A minibinder and its variants against a bacterial nucleotidyl transferase domain

The starting design is a helical minibinder of 90 residues that sits against a helix and a neighbouring strand of its target, a bacterial polymerase nucleotidyl transferase domain-containing protein. All structures and binding outcomes described here are computational estimates, and none has been measured.

Target sequence: MMTNQAITQQIVDYFKTQPVVKVWIFGSYARGEENAQSDVDLLIQFDHSTPIGLFSFVRMHRELEERLGRKVDLVEEGTLRPAAAAAAAKDLKIIYERGA

Starting design: SANLNTSPGVLRDVIRVLRRILRRQGHPAAFRILRDAANEVLAKPYPSDRARWRAFAALLRAVRDEGRNPVARQIASDLIDELTEILRQQ

Modelled complex:
Amino acid sequence: MMTNQAITQQIVDYFKTQPVVKVWIFGSYARGEENAQSDVDLLIQFDHSTPIGLFSFVRMHRELEERLGRKVDLVEEGTLRPAAAAAAAKDLKIIYERGA
Amino acid sequence: SANLNTSPGVLRDVIRVLRRILRRQGHPAAFRILRDAANEVLAKPYPSDRARWRAFAALLRAVRDEGRNPVARQIASDLIDELTEILRQQ
Repeated sequence: MMTNQAITQQIVDYFKTQPVVKVWIFGSYARGEENAQSDVDLLIQFDHSTPIGLFSFVRMHRELEERLGRKVDLVEEGTLRPAAAAAAAKDLKIIYERGA
Repeated sequence: SANLNTSPGVLRDVIRVLRRILRRQGHPAAFRILRDAANEVLAKPYPSDRARWRAFAALLRAVRDEGRNPVARQIASDLIDELTEILRQQ
């Protein structure tokens, strides 16, 4: 069973190889309230110079879930409805930024 | 990779990811339309993954051209474009 620190490091290592410029974690994992059934909630800012389709997005979900042994919910930055965006904003933590 | 070498599993994952996206964006009717198209393809055997994806693209064209839900129509259009490119590369 991975610790939250190990989970975060796996996420960072994964996204270093992807067309992604910034990743935040939010939800129960960001608040330290997760259980074995909790999804890992991630907000993603893509490198818009590289087009991303649904099949590539699905591949990212599959690859991350395999790495983490947990369900993953990837959300593209800017696509949440206002209420959901406000809720996520309360606990957003940057965990990866390209070049940082 | 964009290669579609295990169509039922990949298509089921497309349904799962679309469910989350469209429900989160407040479009459950659009999700059901696209899910039903995917499930129609999943209910049948095909001689190849390529044949299955062509059948899915045909159902997506019906959604794009004949459907009344604008969100489902736009997603179908985007998926058709992506599938067309994937299938040309094979």

The binder's first helix lays Val14, Val17, Leu18 and Ile21 over a largely hydrophobic patch formed by target Leu54, Phe55, Phe57, Val58 and His61. Salt bridges border this patch: binder Asp13 pairs with target Arg62, binder Arg16 with target Glu65, and binder Arg20 and Arg24 with target Asp73. From the binder's fourth helix, Glu82 hydrogen bonds to the target backbone, while Leu79, Leu83 and Ile86 join binder Leu4 and Trp53 around target Phe55.

Each step mutates the incumbent, the best-ranked binder so far, which at first is the starting design.

Step 1. Introducing Glu82Arg into the binder sharply lowers its predicted affinity for the target. The glutamate rests against target Gly53 and Phe55 and hydrogen bonds to the backbone of Leu54 and Phe55, where the target helix begins. Exposed amide groups at the start of a helix suit a carboxylate, and a positive arginine probably cannot serve them. The variant has no reliable modelled pose.

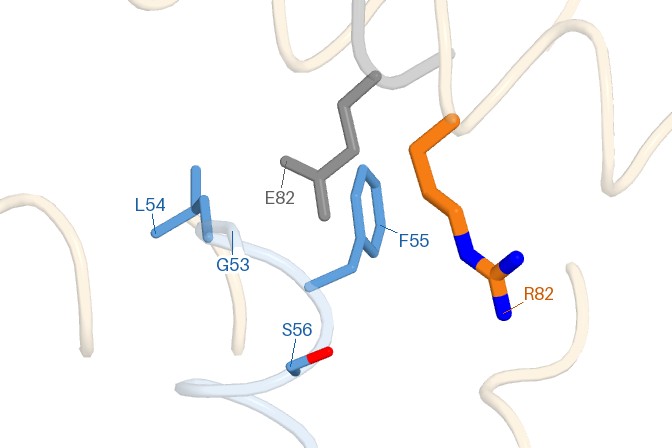
Glu82Arg beside target Gly53, Leu54, Phe55 and Ser56, with the old side chain in gray, the new one in orange and target residues in blue. Dashes in these pictures mark polar contacts in a single prediction; the text follows the consensus of the predictions, so the two can differ.

Step 2. The variant Val17Trp shows a loss of predicted affinity. Valine fits against target Phe57, Val58 and His61, whereas tryptophan keeps Phe57 and trades the others for Leu54. Binder Val10 and Asp13 gain some packing, but Ile21 loses its contact and Arg16 and Arg24 lose their salt bridges. The large ring appears to disturb the seating of the first helix.

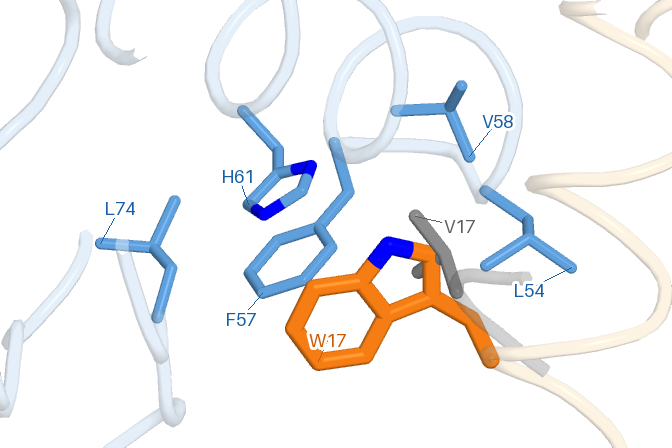
Val17Trp with target Leu54, Phe57, Val58, His61 and Leu74.

Step 3. For Arg16His, the prediction is a large setback. The arginine reaches from the first helix to target Glu65. Histidine is shorter and mostly uncharged, so it probably cannot keep that salt bridge, and the binder is no longer placed with confidence.

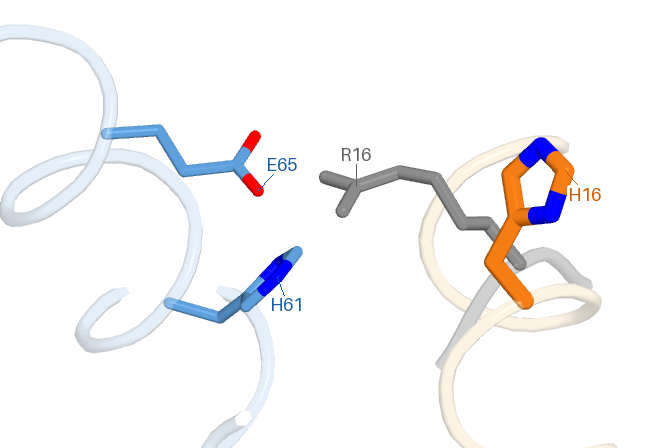
Arg16His near target His61 and Glu65.

Step 4. Introduced into the binder, Arg16Gln gives a predicted affinity that is severely compromised. Glutamine is polar and flexible but offers target Glu65 no charge, and the pose is again uncertain. Together, the two replacements suggest that the starting design depends on arginine's charge or reach here.

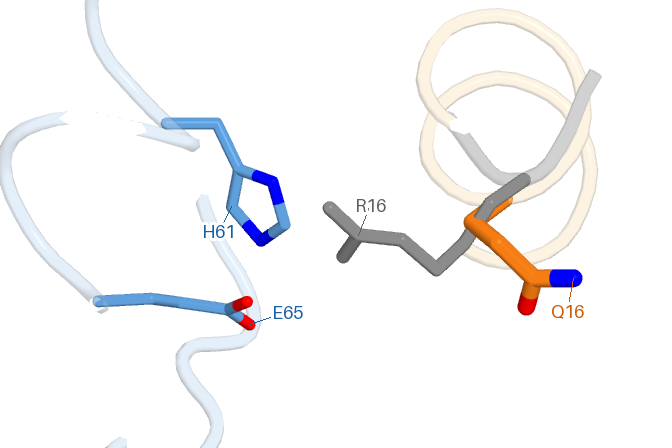
Arg16Gln near target His61 and Glu65.

Step 5. Introducing Gly9Asn+Asp13Lys greatly lowers the computed affinity. Both positions lie on the first helix near target Arg62, which Gly9 only grazes and Asp13 holds in a salt bridge. Lysine would set one positive charge against another. That is a plausible cause, but no dependable pose emerges and the two mutations cannot be judged separately.

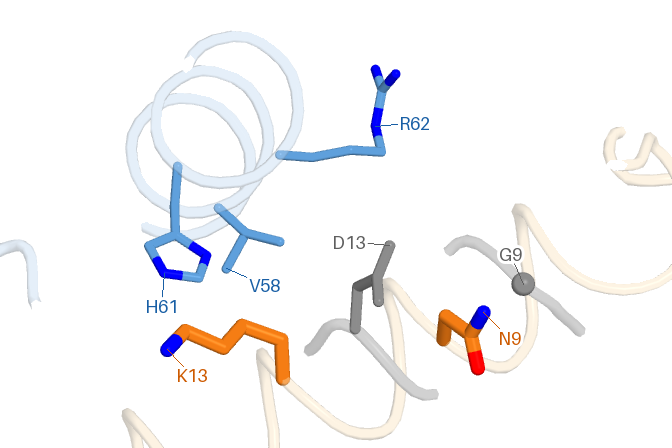
Gly9Asn+Asp13Lys with target Val58, His61 and Arg62.

Step 6. The variant Glu82Met loses predicted affinity. Methionine still lies against target Phe55 but gives up the contact with Gly53 and the hydrogen bonds to the target backbone. The retained packing may explain why the loss is milder than with arginine, though it seems a poor substitute for the polar bonds.

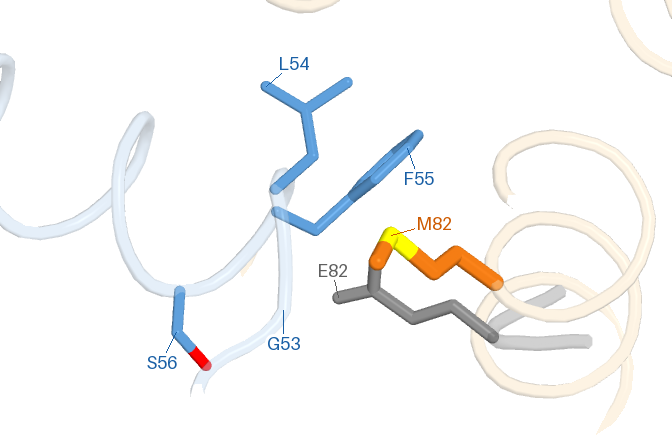
Glu82Met beside target Gly53, Leu54, Phe55 and Ser56.

Step 7. For Leu18Arg, the computed result is a major setback. The leucine, on the first helix, makes a hydrophobic contact with target Leu54. Arginine would bring a charge into this nonpolar setting, probably at a high cost in lost hydration, and the modelled complex becomes unreliable.

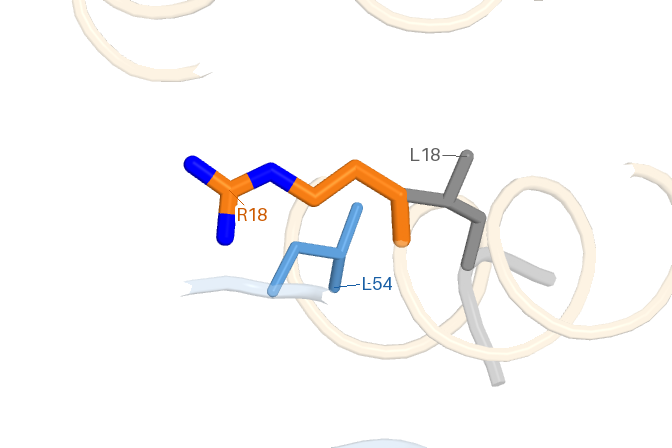
Leu18Arg next to target Leu54.

Step 8. Introduced together, Asp13Tyr+Val14Trp give a predicted affinity that is much reduced. Tyrosine removes the charge that pairs with target Arg62, while tryptophan adds bulk where valine touches target Phe55. With no trustworthy pose, this step alone cannot show which change matters.

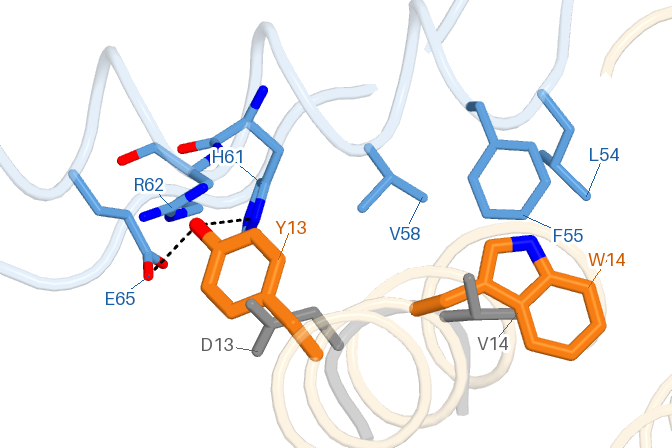
Asp13Tyr+Val14Trp with target Leu54, Phe55, Val58, His61, Arg62 and Glu65.

Step 9. Introducing Val10Phe into the binder greatly raises its predicted affinity. Valine, on the first helix, scarcely reaches target Phe55 and Arg62, whereas phenylalanine packs against both and against Val58. Binder Val14 also gains contact with target Val58, although binder Arg20 loses its salt bridge to target Asp73. The ring seems to fill space left open at the edge of the hydrophobic patch. This variant replaces the starting design as the incumbent.

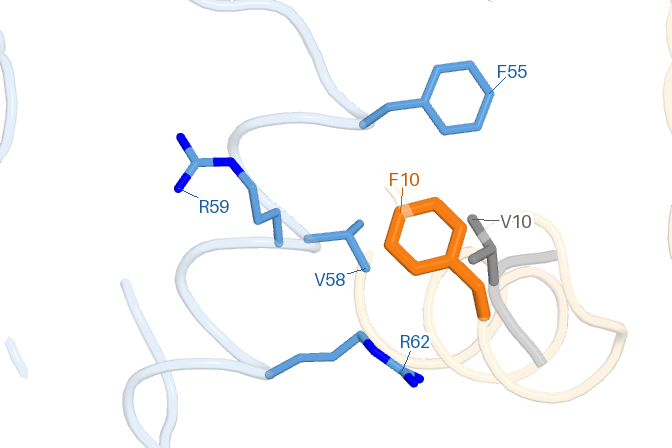
Val10Phe with target Phe55, Val58, Arg59 and Arg62.

Step 10. The variant Arg16His, now made alongside Phe10, shows a loss of predicted affinity. The salt bridge to target Glu65 disappears and histidine finds no lasting partner. Removing a like charge near target Lys71 and restoring binder Arg20's bridge to target Asp73 do not compensate. The penalty is smaller than in step 3, perhaps because Phe10 helps hold the binder in place.

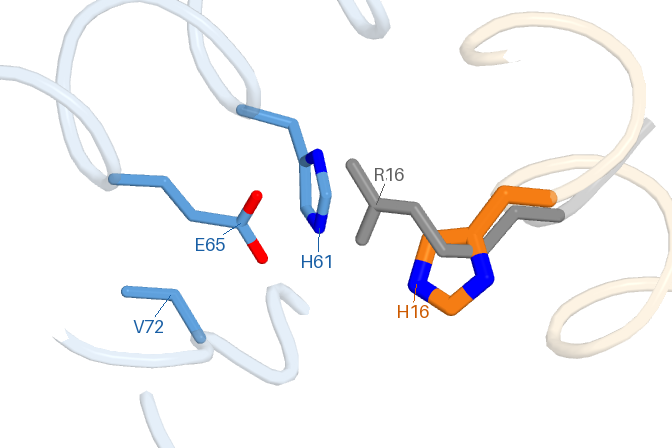
Arg16His with target His61, Glu65 and Val72.

Step 11. For Val14Trp, the prediction is a neutral change. Tryptophan keeps valine's contacts with target Phe55 and Val58 and adds Leu54. Binder Arg20, Phe56 and Glu82 gain interactions, while binder Arg24 leaves target Val75 and Leu80, so gains and losses may cancel. This tolerance points to Asp13Tyr as the trouble in step 8, although that variant also lacks Phe10. The tryptophan is not carried forward.

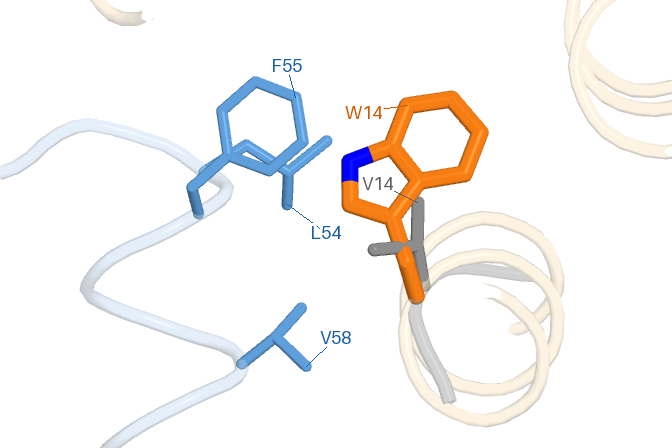
Val14Trp with target Leu54, Phe55 and Val58.

Step 12. Introduced into the incumbent, Glu82Ile gives a predicted affinity that is badly compromised. An isoleucine side chain cannot hydrogen bond to the backbone of target Leu54 and Phe55, and the variant cannot be positioned reliably. Arginine, methionine and isoleucine all rank below glutamate, which suggests that the carboxylate is what this site needs.

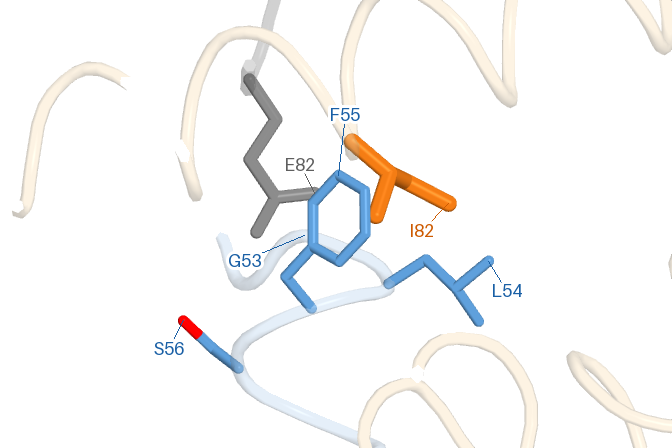
Glu82Ile, with the variant laid onto the earlier design's pose, beside target Gly53, Leu54, Phe55 and Ser56.

Step 13. Introducing Leu83Ile leaves the predicted affinity about the same. Either isomer reaches target Phe55 from the fourth helix, so the exact branching appears unimportant. Elsewhere, binder Glu82 gains packing against target Leu54, and binder Arg20 loses a salt bridge to target Asp39. The incumbent keeps its leucine.

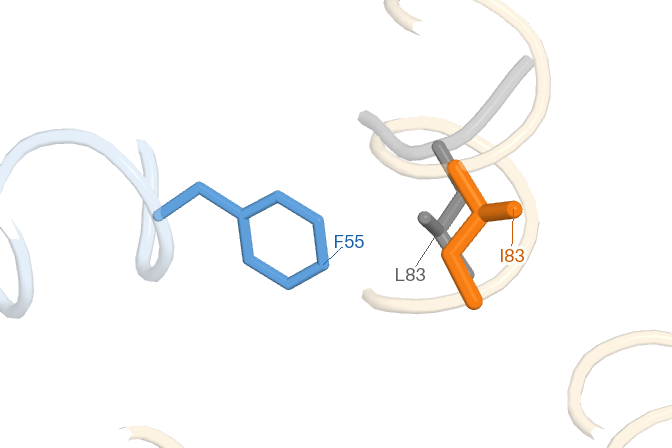
Leu83Ile next to target Phe55.

Step 14. The variant Gln25Asp shows a drop in predicted affinity. Both residues, late in the first helix, only brush target Thr79 and Arg81. The neighbouring binder Arg24 loses its packing against target Val75, but the contacts do not clearly explain the result.

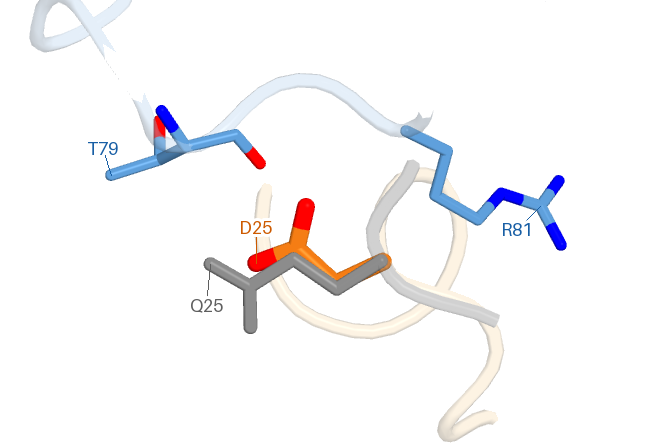
Gln25Asp near target Thr79 and Arg81.

Step 15. For Phe10Lys+Asp13Gln, the computed result is a large setback. The pair removes both the ring that lies against target Phe55, Val58 and Arg62 and the negative charge that pairs with Arg62. No convincing pose remains, and either mutation or both could be responsible.

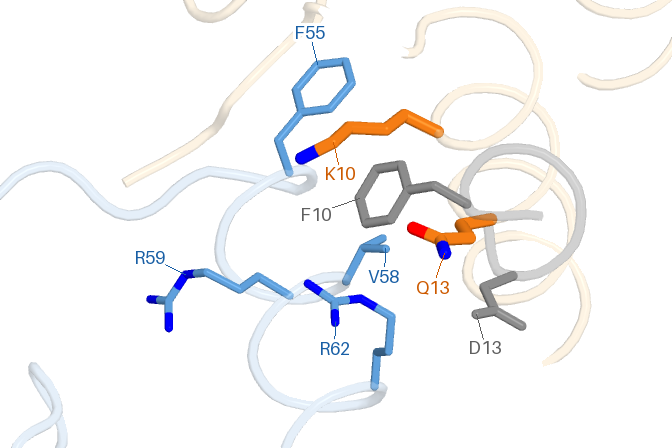
Phe10Lys+Asp13Gln with target Phe55, Val58, Arg59 and Arg62.

Step 16. Introduced into the binder, Ala2Val gives a predicted affinity that is improved. Alanine, in the N-terminal loop, makes no persistent contact, whereas valine lies against target Phe55, Ser56 and Arg59. Binder Arg20 regains its bridge to target Asp73, while binder Leu4 leaves target Phe55 and binder Arg24 leaves target Val75 and Leu80. The larger nonpolar side chain probably gives the loop a foothold. The incumbent now carries Ala2Val+Val10Phe.

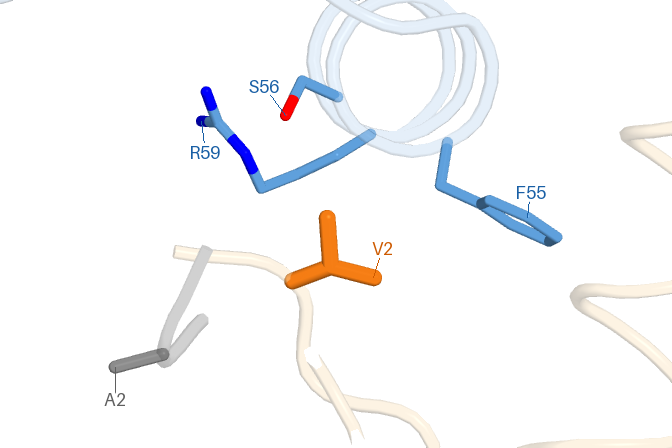
Ala2Val, with the old binder laid onto the new pose, beside target Phe55, Ser56 and Arg59.

Step 17. Introducing Thr6Asp+Val14Leu raises the predicted affinity. In the N-terminal loop, threonine hardly meets target Arg62, but aspartate forms a salt bridge with it. Leucine at position 14 keeps valine's contact with target Val58 and loses that with Phe55, which binder Leu4 touches again. Binder Phe10 loses a contact with target Arg59, and binder Asp13 comes near the like charge of target Glu65. The new salt bridge is an attractive explanation, but neither mutation is tested alone. Both are carried forward.

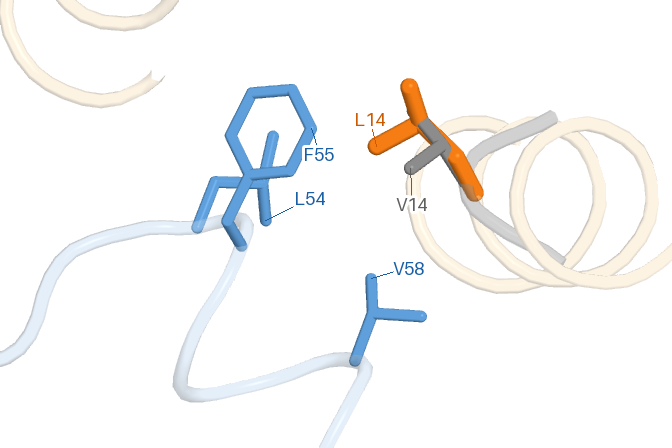
Val14Leu with target Leu54, Phe55 and Val58.

The best design of the series is Ala2Val+Thr6Asp+Val10Phe+Val14Leu. It ranks far above the starting design, and its interface is predicted with confidence.

Final design: SVNLNDSPGFLRDLIRVLRRILRRQGHPAAFRILRDAANEVLAKPYPSDRARWRAFAALLRAVRDEGRNPVARQIASDLIDELTEILRQQ

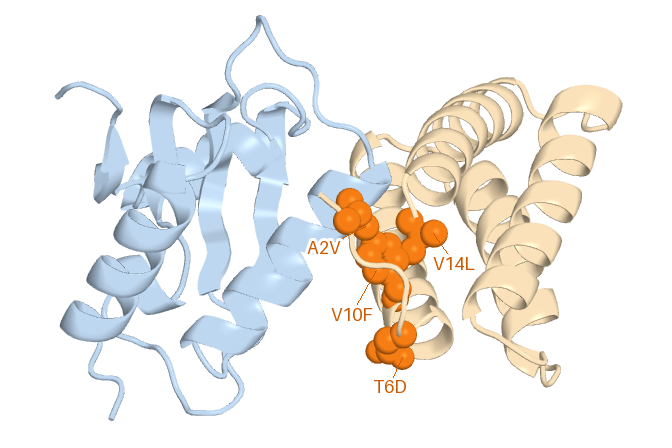
The whole final complex, with the target in pale blue, the binder in pale orange and the side chains that differ from the start as orange spheres.

The predictions favor a binder that covers target Leu54, Phe55, Phe57 and Val58 with nonpolar side chains. On the binder, this means an aromatic ring at position 10, a compact residue at 17, and aliphatic residues at 18 and 21, with Val2, Leu4, Trp53, Leu79, Leu83 and Ile86 gathered around the target's Phe55. Binder position 14 accepts hydrophobic residues of several sizes when Phe10 is present, and position 83 accepts leucine or isoleucine.

Around this patch, the predictions favor matched polar groups: glutamate at binder position 82 for the start of the target helix, aspartates at 13 and possibly 6 for target Arg62, and arginines at 20 and 24 for target Asp73. Arginine is also preferred at binder position 16, although its bridge to target Glu65 is not among the final model's contacts. The changes to avoid in the binder are loss of the carboxylate at 82, tryptophan at 17, arginine at 18, histidine or glutamine at 16, aspartate at 25 and, on the evidence of paired mutations only, loss of the negative charge at 13.